Client: The target is RnmV, a TOPRIM-domain 5S rRNA maturation endonuclease from Methanonatronarchaeia: MNQRDIEKAERIEKLLKRLRNENKIVLVEGKNDRKSLKKLNINNEMVLVSENAEPLSTIAEKISRKHNEAIILTDWDPHGDKLSQQLQQVLERYGVTANDVYRRRLKAMLLKEINDVESLHPFYKNLKQNYSWL

My starting design is this minibinder: SILEKMLAAFTKLKKALLIAIDEQYELIDDIDSKKPKTEEDKKKREELKKKLEIMKKQKEIAQKIVKILFKKINA

Here is the predicted structure of the unmutated complex.
């Protein structure tokens, strides 16, 4: 295990801690993404945007009734990139801050290894095993 | 309209603060990755944390202003 992997694991851990402490609604694509995040102890209220029969604008309007900000955590493959852009547009239409910072940070750190939220828990678990003395 | 121009300005400010807050966390993480840490590093870390809390409050105020303006324009 090398020092770069240790530093990456520490930065992911801090990012996940920050996400947990925000207590914001999180938008993910499907149930497997939610499952991955729950295994990482992220228990925020979640919306499964790709498993929802409602249009994205209806989802955003419903969020706006109780929330001023929503965290976008779609996959960072081409489909997830497009969905993130669409969610940002509809959330802004209803005056909800579209927070894609966590998604952008995870993409920047992890794109060469994984490109989806579903894989985040198995990846992080494996990474932590490689530096378990820390 | 003036309200629409104000909404655009505060929306832009809110988004800029969101990015700045993320960058502030990165500066703190950079210090936290140094081993060993000097007393100067610890003092700088506290300054960055104080700045971070101010930015979070500024973002929350900007969000409230955006919501008020949005409701007035779309009422």
């Amino acid at each position: 295990m090398n020092q770069r992997d240790i530093e990456k694991a520490e930065r992911i851990e801090k990012l996940l801690k920050r996400l947990r402490n925000e207590n914001k609604i999180v938008l993910v694509e499907g149930k497997n993404d939610r499952k991955s995040l729950k295994k990482l102890n992220i228990n925020n209220e979640m919306v499964l945007v790709s498993e929802n029969a409602e249009p994205l604008s209806t989802i955003a309007e419903k969020i706006s009734r109780k929330h001023n900000e929503a965290i976008i955590l779609t996959d960072w493959d081409p489909h997830g990139d497009k969905l993130s852009q669409q969610l940002q547009q509809v959330l802004e239409r209803y005056g909800v801050t579209a927070n894609d910072v966590y998604r952008r940070r995870l993409k920047a750190m992890l794109l060469k290894e994984i490109n989806d939220v579903e894989s985040l828990h198995p990846f992080y678990k494996n990474l932590k095993q490689n530096y378990s003395w820390l | 309209s003036i309200l629409e121009k104000m909404l655009a300005a505060f929306t832009k400010l809110k988004k800029a603060l969101l990015i700045a807050i993320d960058e502030q966390y990165e500066l703190i993480d950079d210090i936290d990755s140094k081993k060993p840490k000097t007393e100067e590093d610890k003092k700088k870390r506290e300054e960055l944390k104080k700045k971070l809390e101010i930015m979070k409050k500024q973002k929350e105020i900007a969000q409230k202003i955006v919501k008020i303006l949005f409701k007035k324009i779309n009422a």

How does it sit?

Consultant: All the structures and binding effects here are computed, not measured. The binder's first helix lays Leu18 against the target's Asn99 and Val101, while its Asp22, Glu26 and Asp30 form salt bridges across the target's Arg18, Arg105 and Arg11. On its second helix, Phe70 rests on the target's Arg93, Tyr94 and Gly95.

Client: Which way would glutamate in place of Tyr25, tyrosine in place of Gln63 and tryptophan in place of Phe70 move predicted binding?

Consultant: Sharply downward. Glu25 gains a salt bridge to the target's Arg18, but binder Asp22 loses its own, so the pairing merely changes hands. Tyr63 and Trp70 hydrogen-bond to the target's Glu69 and Arg93 backbone, respectively. These contacts don't explain so large a drop.

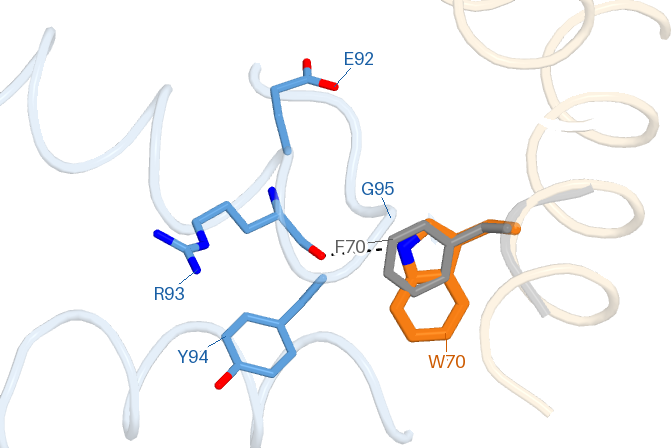
Tryptophan in place of Phe70 near target Arg93, Tyr94 and Gly95, with the old side chain gray, the new orange and target residues blue. In every panel, a dashed line is a polar contact in that particular model; the text counts only contacts that most of the models share.

Client: Are asparagine in place of Lys15, glutamine in place of Lys67 and tyrosine in place of Phe70 an upgrade?

Consultant: Yes, a predicted upgrade, making this the best design so far. Tyr70 keeps the ring's packing and adds a hydrogen bond to the target's Arg93 backbone, while Gln67 bonds to the backbone of Gly95. Asn15 gives up the salt bridge to target Glu92, but binder Lys14 takes it over. The backbone bonds may help, though no change is isolated.

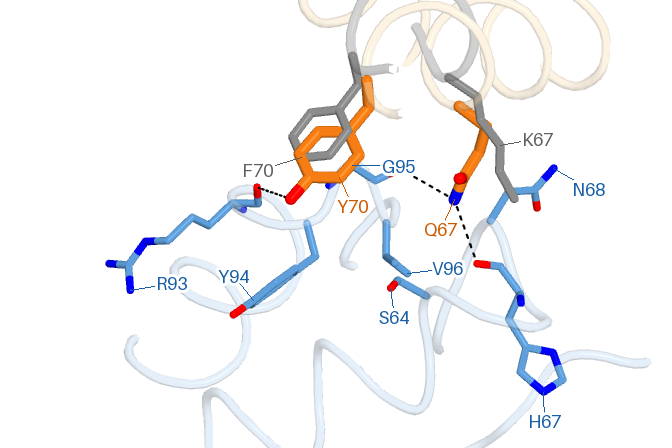
Glutamine in place of Lys67 and tyrosine in place of Phe70, near target Asn68, Arg93 and Gly95.

Client: Building on that, what is the verdict on alanine in place of Lys14, serine in place of Asp29 and alanine in place of Lys50?

Consultant: Predicted neutral, so they aren't kept. Ala14 loses the lysine's bonds to target Glu92 and Thr97, and several salt bridges elsewhere disappear. Possibly compensating, Asn15 hydrogen-bonds to Glu92 and Ser29 to the target's Lys14. Position 50 makes no lasting contact either way.

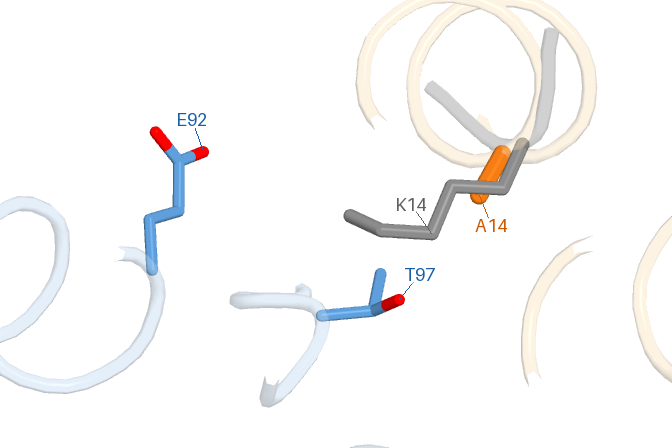
Alanine in place of binder Lys14, near target Glu92 and Thr97.

Client: With tryptophan in place of Glu26, threonine in place of Asp29 and tryptophan in place of Asp30, does the binder become less sticky?

Consultant: Yes, less sticky in the prediction. Trp26 lies against the target's Arg11, Arg105 and Met109 but cannot form glutamate's salt bridges. Trp30 loses its hold on Arg11, while Thr29 still touches target Lys14. Packing seems a poor substitute for charge pairing here.

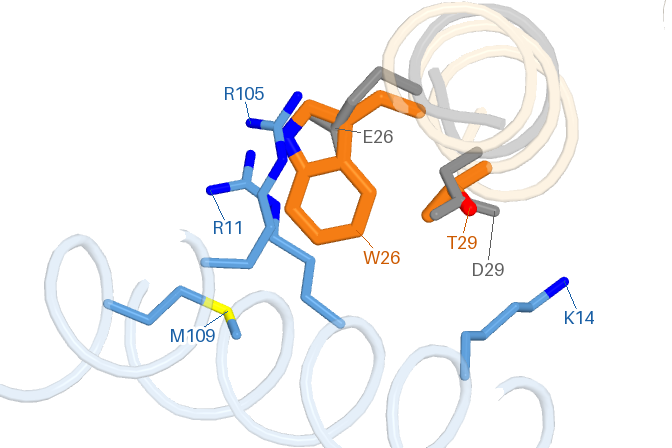
Tryptophan in place of Glu26 and threonine in place of Asp29, near target Arg11, Lys14 and Arg105.

Client: True or false: glutamate in place of Asp32, proline in place of Lys59 and phenylalanine in place of Tyr70 bind less tightly than the best design so far.

Consultant: True, far less tightly as modelled. The binder shifts, positions 32 and 59 lose their salt bridges to target Lys14 and Glu69, and Phe70 retains only Tyr94. Proline lacks a backbone amide hydrogen, so it may also disturb the second helix.

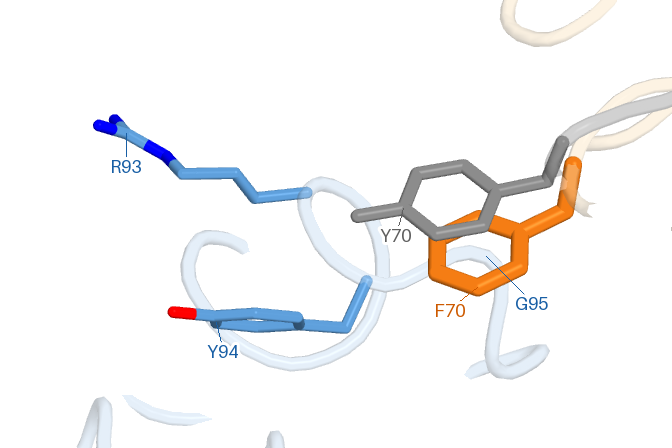
Phenylalanine in place of Tyr70, near target Arg93, Tyr94 and Gly95.

Client: Do glutamate in place of Leu18, arginine in place of Lys35 and histidine in place of Tyr70 improve recognition of the target?

Consultant: No, predicted recognition worsens greatly. No reliable binding arrangement emerges, so the new contacts are unknown. Putting a charge where leucine covered the target's Asn99 and Val101 could be costly, but that is conjecture.

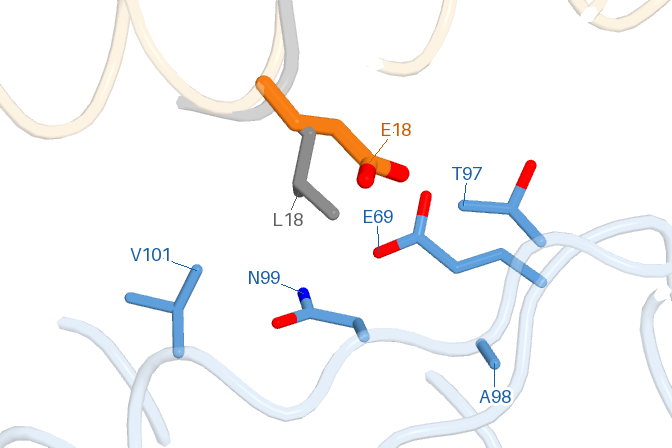
Glutamate in place of Leu18, overlaid on the earlier design's pose near target Asn99 and Val101.

Client: Where would phenylalanine in place of Tyr25, glutamate in place of Asp30 and phenylalanine in place of Tyr70 take binding?

Consultant: It is predicted to stay about level, so nothing carries forward. Phe25 still lies against target Arg18, and Phe70 against Arg93 and Tyr94, though without the backbone bond. Glu30 lets go of target Arg11, and binder Asp32 and Lys35 lose their salt bridges. Neither tyrosine hydroxyl looks essential.

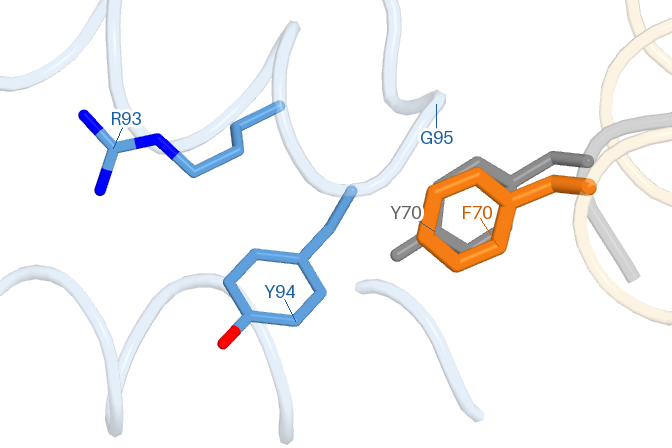
Phenylalanine in place of Tyr70, beside target Arg93, Tyr94 and Gly95.

Client: Would methionine in place of Leu18, leucine in place of Asp22 and lysine in place of Tyr70 be an upgrade?

Consultant: No, a large predicted downgrade, with the binder repositioned. Met18 leaves the target's Val101 for Thr97. Leu22 packs broadly but forfeits the salt bridges to target Arg18 and Arg105, and Lys70 trades the ring's contacts for a salt bridge to Glu92. The new contacts apparently cannot replace the old.

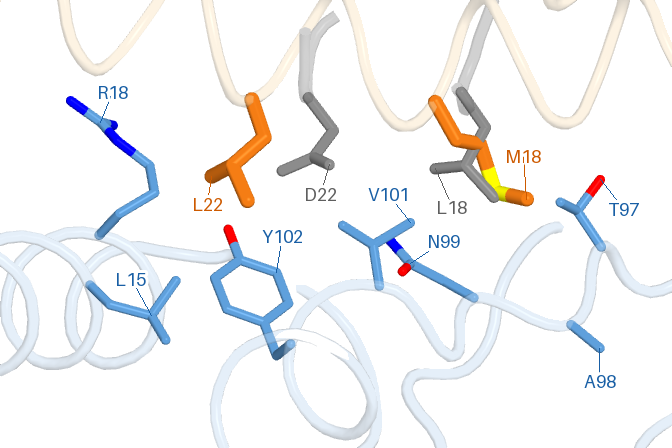
Leucine in place of Asp22 and methionine in place of Leu18, near target Arg18, Asn99 and Val101.

Client: Your verdict on phenylalanine in place of Leu7, histidine in place of Tyr25 and asparagine in place of Lys64?

Consultant: Neutral in the prediction, and not adopted. Phe7 newly reaches the target's Gly95, while binder Tyr70 slips off it. His25 keeps a ring against target Arg18, although binder Asp22 stops pairing with that arginine. Position 64 still only grazes target Asn68. Gains and losses may cancel.

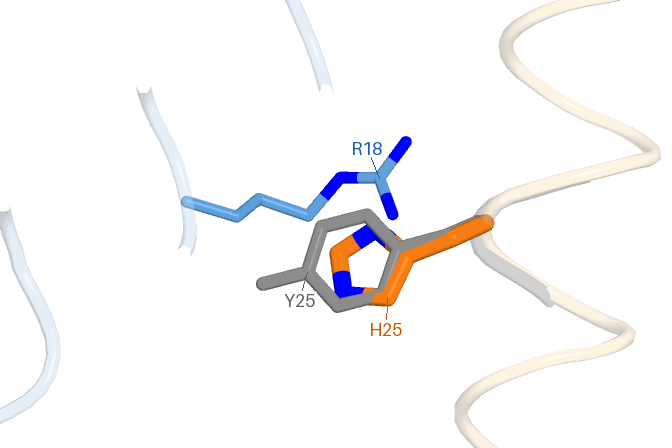
Histidine in place of Tyr25, beside target Arg18.

Client: Is the binder less sticky with isoleucine in place of Leu18, aspartate in place of Glu26 and arginine in place of Lys64?

Consultant: Yes, it is computed to be much less sticky. Ile18, branched nearer the backbone, hardly reaches the target's Thr97 and Val101. The shorter Asp26 holds target Arg105 but misses Arg11, and Arg64 remains peripheral. Shape and reach may matter even when the chemistry is preserved.

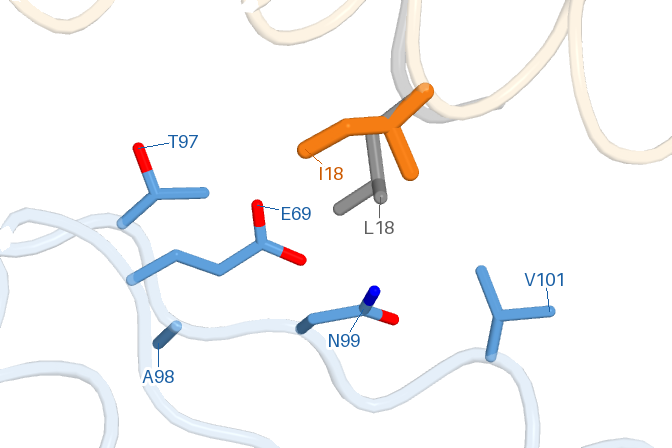
Isoleucine in place of Leu18, near target Thr97, Asn99 and Val101.

Client: True or false: phenylalanine in place of Leu18, aspartate in place of Glu26 and arginine in place of Lys35 loosen binding.

Consultant: True, and the predicted loss is large. Phe18 still meets the target's Asn99 and Val101, but Asp26 again misses Arg11, and Arg35 drops the salt bridge to Glu10. Binder Asp30 and Asp32 come unpaired too. The shortened acid is a suspect, though the ring may also fit poorly.

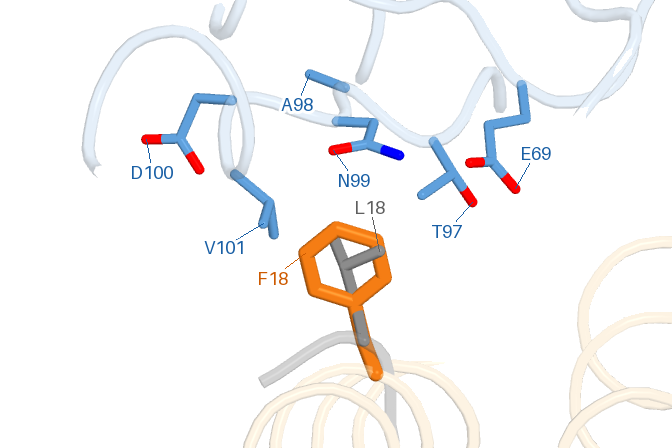
Phenylalanine in place of Leu18, near target Asn99 and Val101.

Client: Does recognition improve with arginine in place of Glu26, glutamate in place of Lys35 and asparagine in place of Val66?

Consultant: No, it worsens in the model. Arg26 brings positive charge close to the target's Arg105, probably turning attraction into repulsion. Glu35 no longer pairs with target Glu10, and Asn66 loses valine's contact with Gly95.

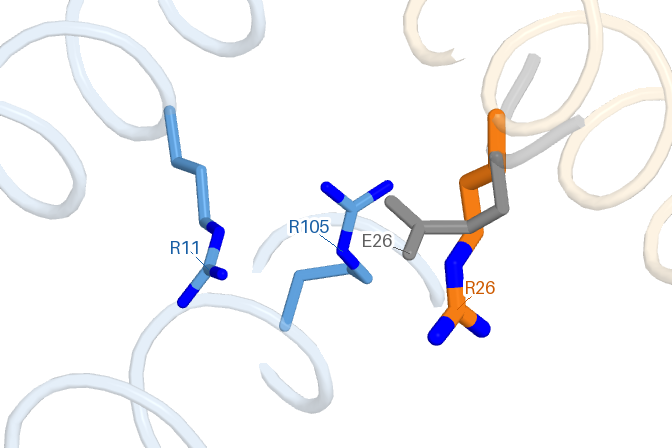
Arginine in place of Glu26, near target Arg11 and Arg105.

Client: In what direction would arginine in place of Lys14, lysine in place of Tyr25 and lysine in place of Gln67 move binding?

Consultant: Downward, by prediction. Arg14 keeps the salt bridge to target Glu92 and Lys25 finds target Glu22, but Lys67 loses the bond to Gly95's backbone. The binder also shifts, pulling its Leu18 off Val101 and its Glu26 off Arg11, which may outweigh the new pairings.

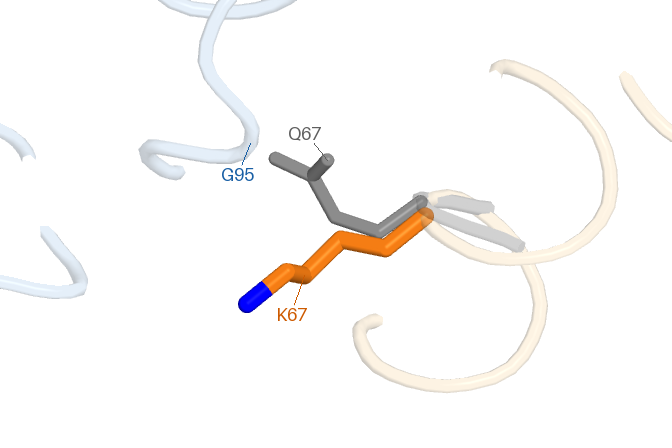
Lysine in place of Gln67 near target Gly95, with the old binder overlaid on the new pose.

Client: Are methionine in place of Leu18, glutamate in place of Asp22 and arginine in place of Gln67 an upgrade?

Consultant: No, a steep predicted downgrade. Met18 again favors the target's Thr97 over Val101, and the longer Glu22 pairs with Arg104 instead of Arg18 and Arg105. Binder Glu26 loses Arg11. Arg67 bonds to the backbones of target Ser64 and Tyr94, seemingly too little to offset the first helix's losses.

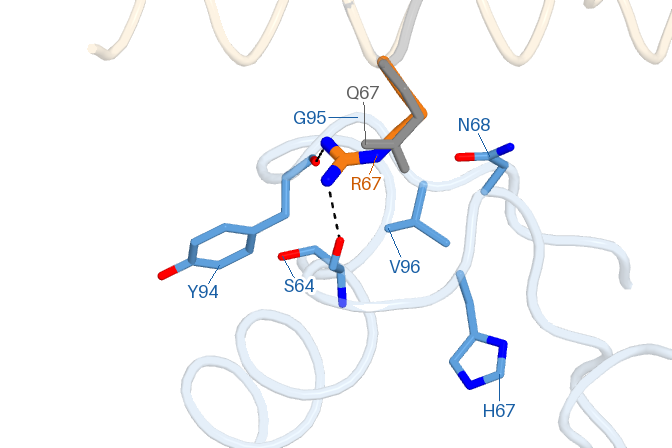
Arginine in place of Gln67, near target Ser64, Asn68, Tyr94 and Gly95.

Client: And the verdict on alanine in place of Asn15, leucine in place of Ile21 and histidine in place of Asp29?

Consultant: Strongly detrimental, as computed. Positions 15 and 21 lose only glancing contacts. His29 moves from the target's Lys14 to Arg11, and binder Asp30 and Lys35 lose their salt bridges. Similar losses occur in neutral variants, so the size of this drop is unexplained.

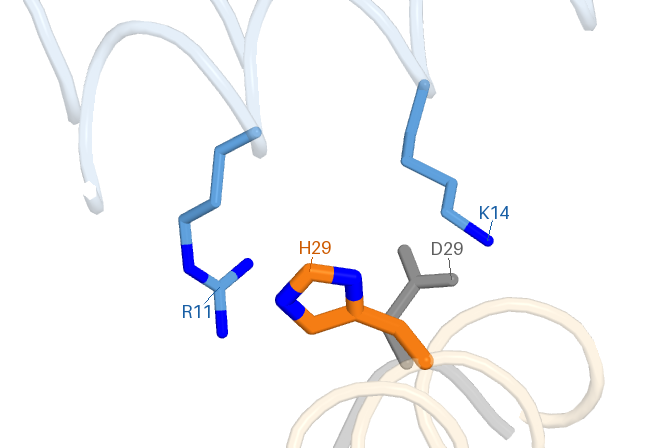
Histidine in place of Asp29, near target Arg11 and Lys14.

Client: With phenylalanine in place of Leu7, alanine in place of Lys14 and leucine in place of Ser33, does the binder become less sticky?

Consultant: No, it is predicted to be stickier, and becomes the best design so far. Where serine hardly touched, Leu33 nestles among the target's Glu7, Glu10, Arg11 and Lys14, whose side chains offer nonpolar stems. Phe7 reaches Gly95, and as Ala14 releases Glu92, binder Thr11 and Asn15 engage it. Phe7 and Ala14 each appear in neutral variants, which points toward Leu33 without isolating it.

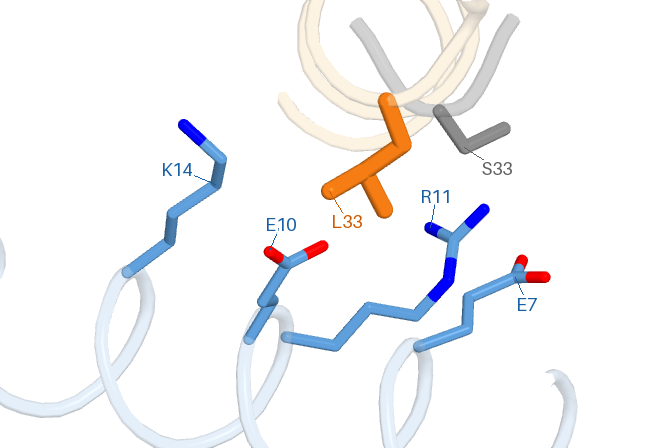
Leucine in place of Ser33, among target Glu7, Glu10, Arg11 and Lys14.

Client: Which design is best overall?

Consultant: That one, with a confidently modelled interface and far better predicted binding than the start. It carries Phe7, Ala14, Asn15, Leu33, Gln67 and Tyr70: SILEKMFAAFTKLANALLIAIDEQYELIDDIDLKKPKTEEDKKKREELKKKLEIMKKQKEIAQKIVQILYKKINA

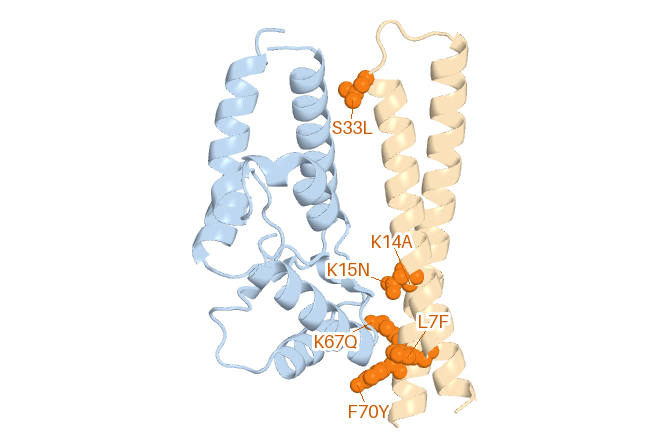
The final complex, target pale blue and binder pale orange, with side chains that differ from the start as orange spheres.

Client: So what does this target want?

Consultant: The predictions favor leucine at binder position 18, against the target's Thr97 to Val101 stretch, and acids of the right length facing its arginines: Asp22 for Arg105, and Glu26 for both Arg11 and Arg105. Every variant altering these positions fares worse, though always alongside other changes.

They also favor nonpolar leucine at binder position 33, an aromatic ring at 25 against target Arg18, tyrosine or phenylalanine at 70 against Tyr94, and neutral, hydrogen-bonding glutamine at 67 beside Asn68. They argue against positive charge facing Arg105, proline in the second helix, and trading the central salt bridges for bulk.